# Nanobody replacements at the surface of a KTSC domain

A tyrosine on a strand, with other aromatic residues and several loops nearby, marks the site studied here on a KTSC domain-containing protein from Eubacteriales.

Target sequence: MNGKRMCQSYEIIDSRRVGDTEVVLGYSPTEVSPYVTWKCYAYDNFQGYNYGRYFGDEQAARKNMKQRVDELREELPPGHPDWKPRRHRKDPGMER

Starting nanobody (VHH): EVQVVESGGGLVQPGGSLRLSCAASGFSFREYRAIIGWYRQAPGNQHERVAIIFDDGSTYYPDSVKGRFTISRDNAKNTGYLQMNSLKSEDTAVYYCATQVELEPNYVSTYWGQGTQVTVSS

The predicted pose of the binder on its target:
């Protein structure tokens, strides 16, 4: 079995864990918006999908995924293994 | 009982224009953060996405129609629109409107219309 991870009709095709948060990328060929990013959290064993952002193409969705990951890393305490210093950031999320 | 109904299709000459409408009932675009899309299918082909308009008004178009097609919405009338300019014979297809609504967090549902025929021919 290939172990497909789904949220409704969206298959989770990529994910990145930062501390207790996971950012996932979903794809559905049948929904109006084929791509989505969500956050999932450790407290419910990553079962809930939260704060969806919807996109018309994969490039836009992956830029958003990276932005969400970078923001999470910047919010960790310095010294955490996933921590990343804040830097200048273009705002690609306006491009949906 | 949710309904999505397309209108405005027809026969048009190459270079002409048509405006399609997508009227929704049984739910509110504003209340459910509706995302509206237009798709088309010609005989023997797969469905092709031609436009999306998101709840915040931002849009997406594939290269095949960019610059010629414009999607818009009127939330007060619960209606989406597709303005098609500079039409070509290859735009001939059945055009479908679809709405994606978020019924609750992380739960979306999609409602499709029955389609409206657009024929571009001399």
């Amino acid at each position: 079995m290939n172990g497909k991870r789904m949220c409704q009709s969206y298959e989770i095709i990529d994910s990145r864990r930062v501390g207790d948060t996971e950012v996932v990328l979903g794809y559905s060929p049948t929904e109006v918006s084929p791509y989505v990013t969500w956050k999932c959290y450790a407290y419910d064993n990553f079962q809930g999908y939260n704060y969806g952002r919807y996109f018309g193409d994969e490039q836009a969705a992956r830029k958003n995924m990276k932005q969400r990951v970078d923001e999470l890393r910047e919010e960790l305490p310095p010294g955490h293994p996933d921590w990343k210093p804040r830097r200048h950031r273009k705002d690609p999320g306006m491009e949906r | 009982e949710v309904q999505v109904v397309e209108s405005g299709g027809g026969l048009v000459q190459p270079g002409g224009s048509l405006r399609l409408s997508c009227a929704a009932s049984g739910f509110s675009f504003r209340e459910y953060r509706a995302i509206i899309g237009w798709y088309r299918q010609a005989p023997g082909n797969q469905h092709e996405r031609v436009a999306i308009i998101f709840d915040d008004g931002s849009t997406y178009y594939p290269d095949s129609v960019k610059g010629r097609f414009t999607i818009s919405r009127d939330n007060a009338k619960n209606t989406g629109y597709l303005q098609m300019n500079s039409l070509k014979s290859e735009d001939t297809a059945v055009y479908y409107c679809a709405t994606q609504v978020e019924l609750e967090p992380n739960y979306v549902s999609t409602y499709w219309g029955q389609g409206t025929q657009v024929t571009v021919s001399s």

Numbering is sequential along each chain and follows no antibody scheme. The tyrosine, target Y54, initially lies against binder I35 and F54. Each candidate alters the template, the best design so far. All structures and binding effects are computed, not measured, and may be mistaken.

## 1. E102D

E102D shortens a CDR3 glutamate that only grazes target Y54. The result is a large predicted gain, and the candidate becomes the template. D102 rests against target Y54 and hydrogen-bonds to it and W38, while binder E104 gains contacts with target N50 and Y51. The shorter side chain probably places its carboxylate better between the two aromatic hydrogen-bond donors.

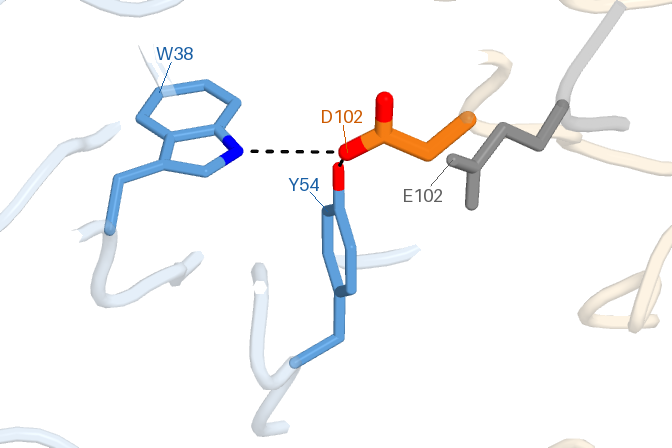
E102D beside target W38 and Y54, with the old side chain gray, the new one orange and target residues blue. These views use one predicted model apiece and draw its polar contacts as dashes; the text counts only contacts that most of the models share.

## 2. Y60I

Y60I replaces a CDR2 tyrosine lying against target G56 and D57. The modelled interface deteriorates sharply. Isoleucine reaches only G56, and binder R49 loses its hydrogen bond to the target V32 backbone. A flat ring may cover this stretch better than a short, branched chain.

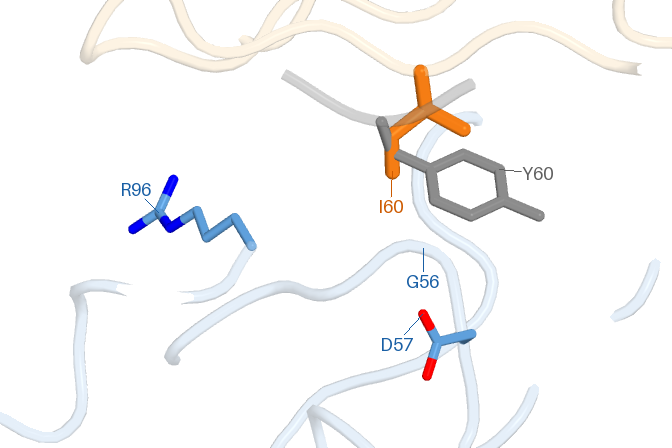
Y60I with target G56, D57 and R96.

## 3. F54Q, P105H and N106S

F54Q removes a CDR2 ring that meets target Y54 and F55. In CDR3, P105H replaces a proline skimming target G48 to N50, and N106S an asparagine hydrogen-bonded to the backbone of target Q47 and Y49. By the model, this candidate is far less likely to bind. No reliable pose emerges, and no single replacement can be blamed.

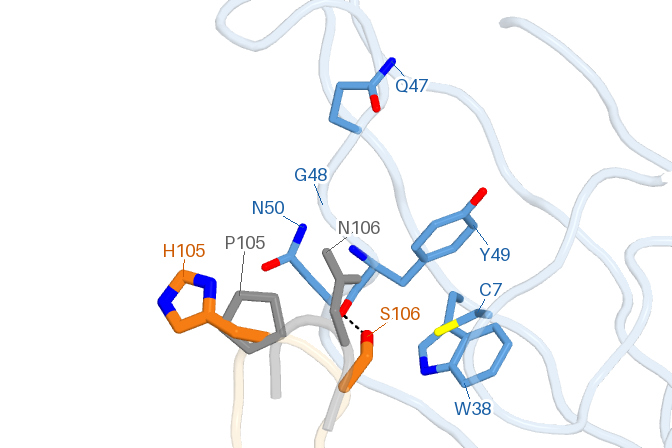
N106S and P105H near target W38 and Q47 to N50.

## 4. Y107Q

Y107Q replaces a CDR3 tyrosine in marginal contact with target Q8. The candidate is expected to be a stronger binder and becomes the template. Q107 hydrogen-bonds to Q8 through its backbone, and target R96 gains packing from binder F54 and a salt bridge from binder D56. The benefit may come from how the loop settles rather than from the amide itself.

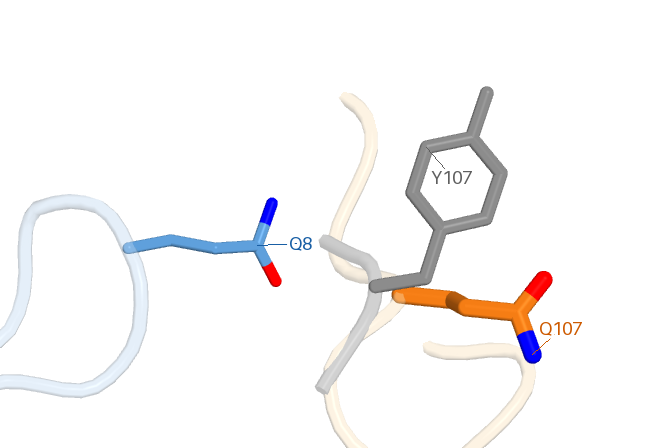
Y107Q beside target Q8.

## 5. I35T

I35T puts a smaller, polar residue where CDR1 touches target Y54. This is computed to be strongly unfavorable. T35 instead meets target V32 and hydrogen-bonds to S33. The pose moves, and binder framework residues Y39 and R49 lose their bonds to the target E31 backbone. Isoleucine's nonpolar bulk probably helps seat the binder on the tyrosine.

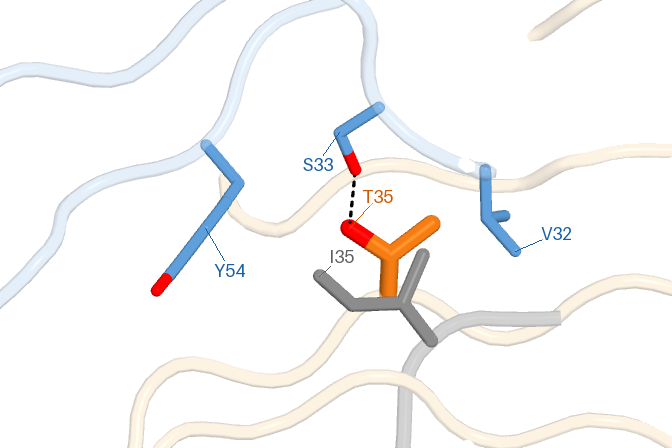
I35T with target V32, S33 and Y54.

## 6. F54I, E104T and V108M

F54I removes the ring touching target Y54, F55 and R96. In CDR3, E104T replaces a glutamate that packs and hydrogen-bonds along target N50 to G52, and V108M a valine held against target Q8. A large predicted loss follows. The model cannot place the binder with confidence, so contacts offer no explanation.

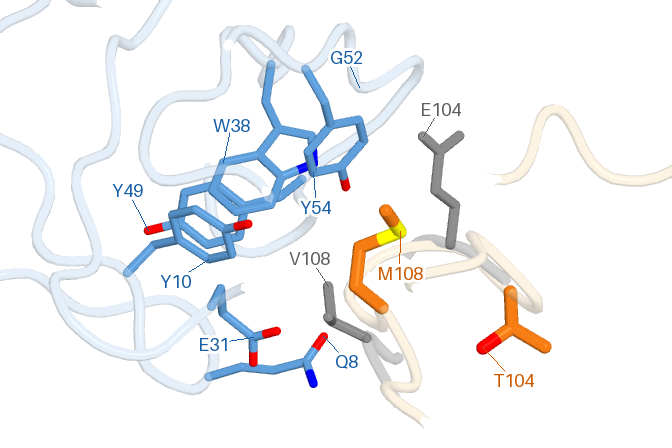
V108M and E104T near target Q8, W38, G52 and Y54.

## 7. Q100Y

Q100Y enlarges a CDR3 glutamine that hydrogen-bonds to target Y10 and the backbone of V32 and S33. The candidate is expected to be a much weaker binder. Tyrosine bonds to target Y10 and E31 and packs broadly, but the binder moves and its Y39 and R49 lose their bonds to the target backbone. The ring may be too bulky for the existing fit.

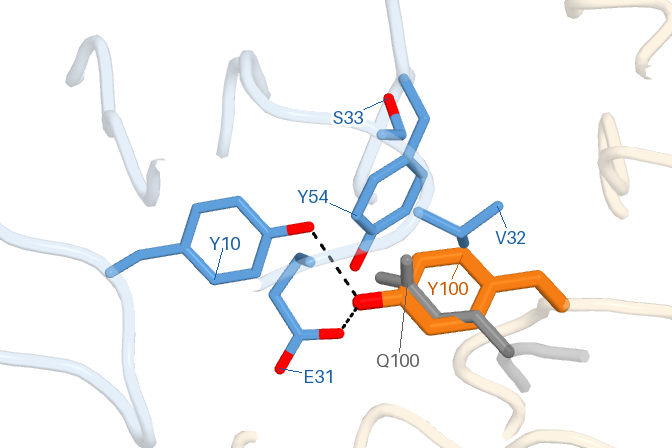
Q100Y among target Y10, E31, V32, S33 and Y54.

## 8. Y60D

Y60D introduces a charge where the CDR2 tyrosine covers target G56. Binding becomes far less likely, by the model. D60 finds no lasting partner, and a changed pose costs framework contacts with target E31 and V32. As with isoleucine, the ring's reach seems to be missed.

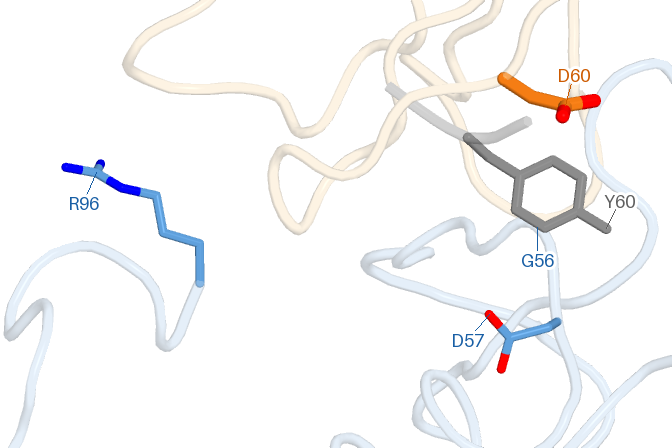
Y60D with target G56, D57 and R96.

## 9. V108P

V108P replaces the valine that touches target Q8 and bonds to it through the backbone. The modelled interface deteriorates greatly. Proline keeps a backbone bond to Q8 and meets target W38, but binder F54, D56 and S58 all lose target R96. A stiffer CDR3 may disturb the fit some distance away.

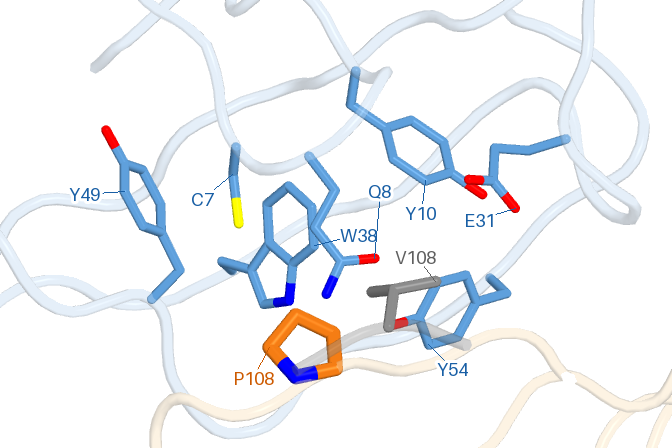
V108P near target Q8, Y10 and W38.

## 10. I35L

I35L moves a branch in the side chain touching target Y54, keeping its size. The predicted loss is large. No dependable pose is available to explain it, although the result suggests that shape matters here as well as hydrophobicity.

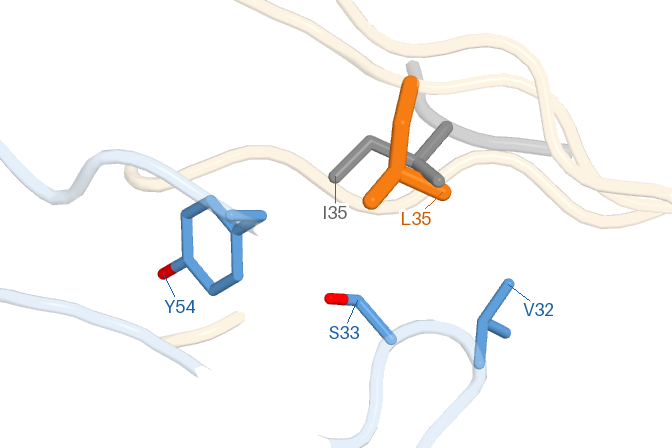
I35L with target V32, S33 and Y54.

## 11. S58T

S58T adds a methyl group to a CDR2 serine resting against target R96. The replacement is computed to be about neutral, and the template stays. T58 keeps the contact and adds a hydrogen bond to R96, which may be worth little at the target's presumably mobile C-terminus.

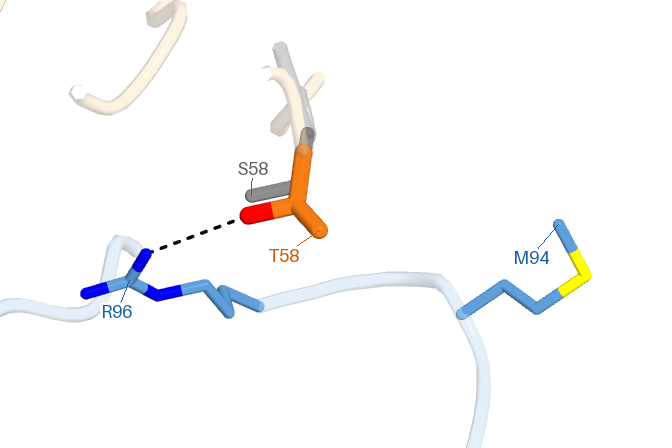
S58T beside target M94 and R96.

## 12. I35L, S58V and D102F

I35L alters a contact with target Y54, S58V alters one with target R96, and D102F removes the carboxylate bonded to target W38 and Y54. Together they are computed to be highly unfavorable. L35 turns to target V32 and M94, V58 has no stable contact, and F102 lies against target Y54, M94 and R96. The lost hydrogen bonds may contribute, but I35L alone already brings a large predicted loss.

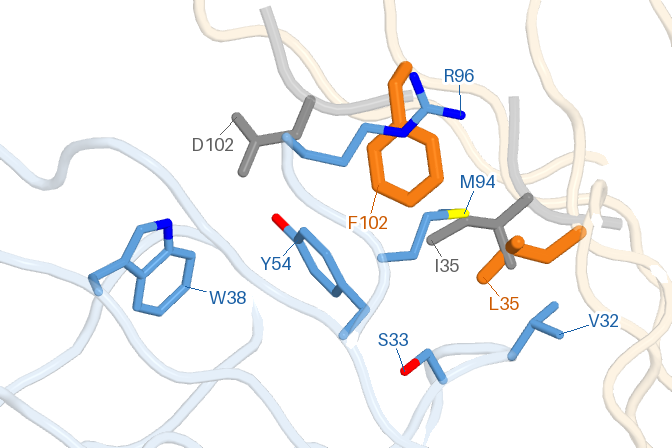
D102F and I35L among target V32, W38, Y54, M94 and R96.

## 13. S58D

S58D places a negative charge where serine touches target R96. The candidate is about as likely to bind, by the model, and is not adopted. Despite the opposite charges, D58 forms no persistent contact, suggesting that this position contributes little.

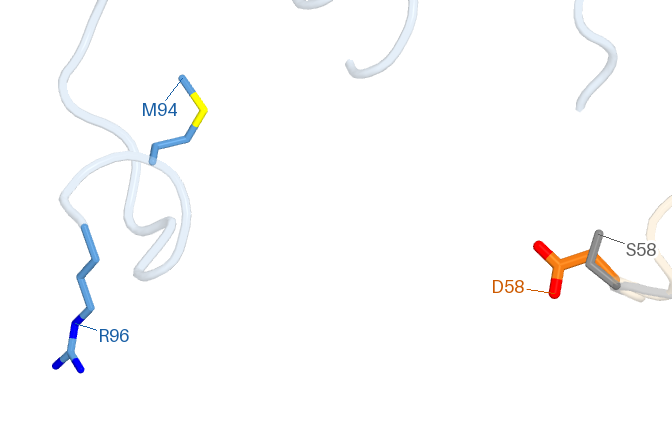
S58D beside target M94 and R96.

## 14. S58Y

S58Y brings a large ring to the same contact with target R96. Predicted binding is essentially unchanged, and the template keeps serine. Y58 leans on R96, and binder F54 gains target S33. The position apparently has room to spare.

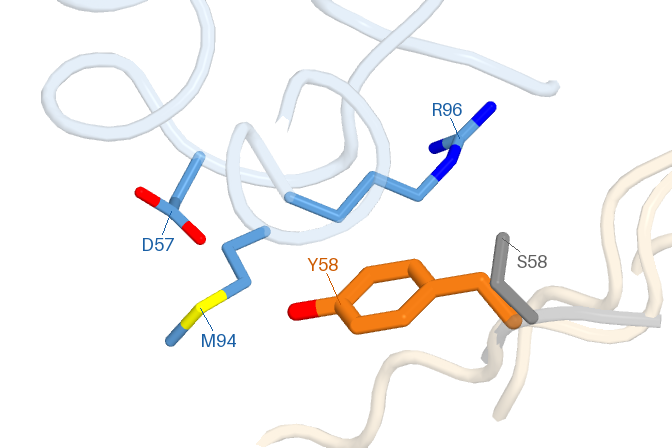
S58Y with target D57, M94 and R96.

## 15. N106L

N106L removes the CDR3 amide at a position bonded to the backbone of target Q47 and Y49. A much weaker binder is expected. Leucine touches target W38 and Y49 and bonds through its backbone to Q8, but binder D102 loses its bond to W38, and binder E104 loses its bond to target Y51. The new packing probably cannot make up for this polar network.

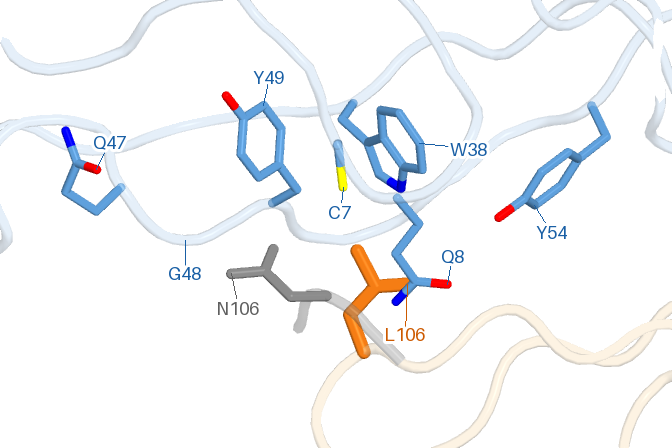
N106L near target Q8, W38, Q47 and Y49.

## 16. Y32R, R33G and Q107Y

Y32R and R33G change two CDR1 residues with no lasting target contact, while Q107Y restores tyrosine where the backbone bonds to target Q8. The modelled interface improves, and the candidate becomes the template. R32 lies against target Y51, G33 skims target G52 to Y54, and Y107 only brushes Q8. In a shifted pose, binder I35 and F54 gain target S33, while framework bonds to target E31 disappear. Removing binder R33 may avoid repulsion from target R53, which it approaches in several earlier candidates, but no candidate isolates that effect.

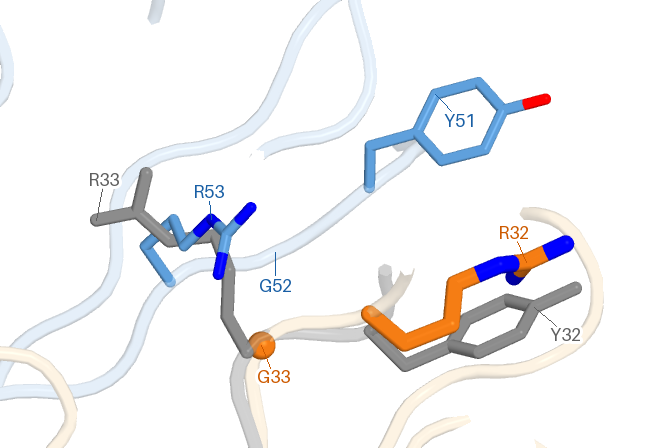
R33G and Y32R near target Y51, G52 and R53, with the old binder laid onto the new pose.

## The final design and what the target favors

Candidate 16 is the best overall. It carries Y32R, R33G and E102D, has a confidently modelled interface and is expected to be a much stronger binder than the starting design.

Final sequence: EVQVVESGGGLVQPGGSLRLSCAASGFSFRERGAIIGWYRQAPGNQHERVAIIFDDGSTYYPDSVKGRFTISRDNAKNTGYLQMNSLKSEDTAVYYCATQVDLEPNYVSTYWGQGTQVTVSS

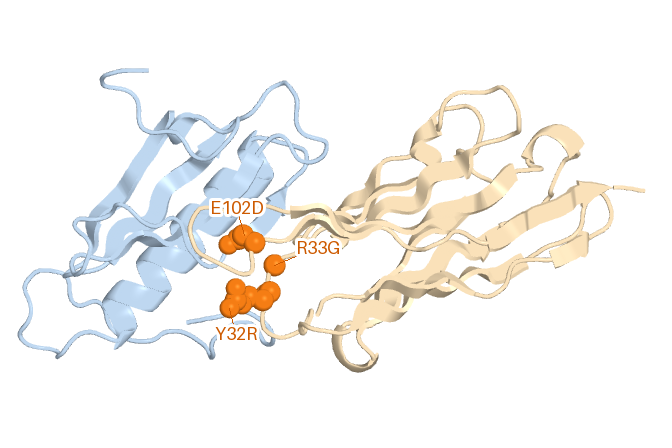
The final complex, with the target pale blue, the binder pale orange and side chains that differ from the start as orange spheres.

The predictions favor a binder that surrounds target Y54 with a short carboxylate at 102, isoleucine at 35 and probably an aromatic ring at 54, though that position is never changed alone. Binder D55 adds backbone pairing with the same tyrosine. In CDR3, they favor amides at 100 and 106, which finally bond to target E31 and the Y49 backbone, and valine at 108 against target Q8, W38 and Y54. Binder R32 and G33 are supported only as a set with Y107. Tyrosine is preferred at 60, although it is not among the final contacts, while 58 tolerates varied side chains.

The predictions disfavor threonine or leucine at 35, isoleucine or aspartate at 60, a bulky ring at 100, leucine at 106 and proline at 108. New local contacts appear to be worth little when they unsettle the fit around the target's central tyrosine and neighboring loops.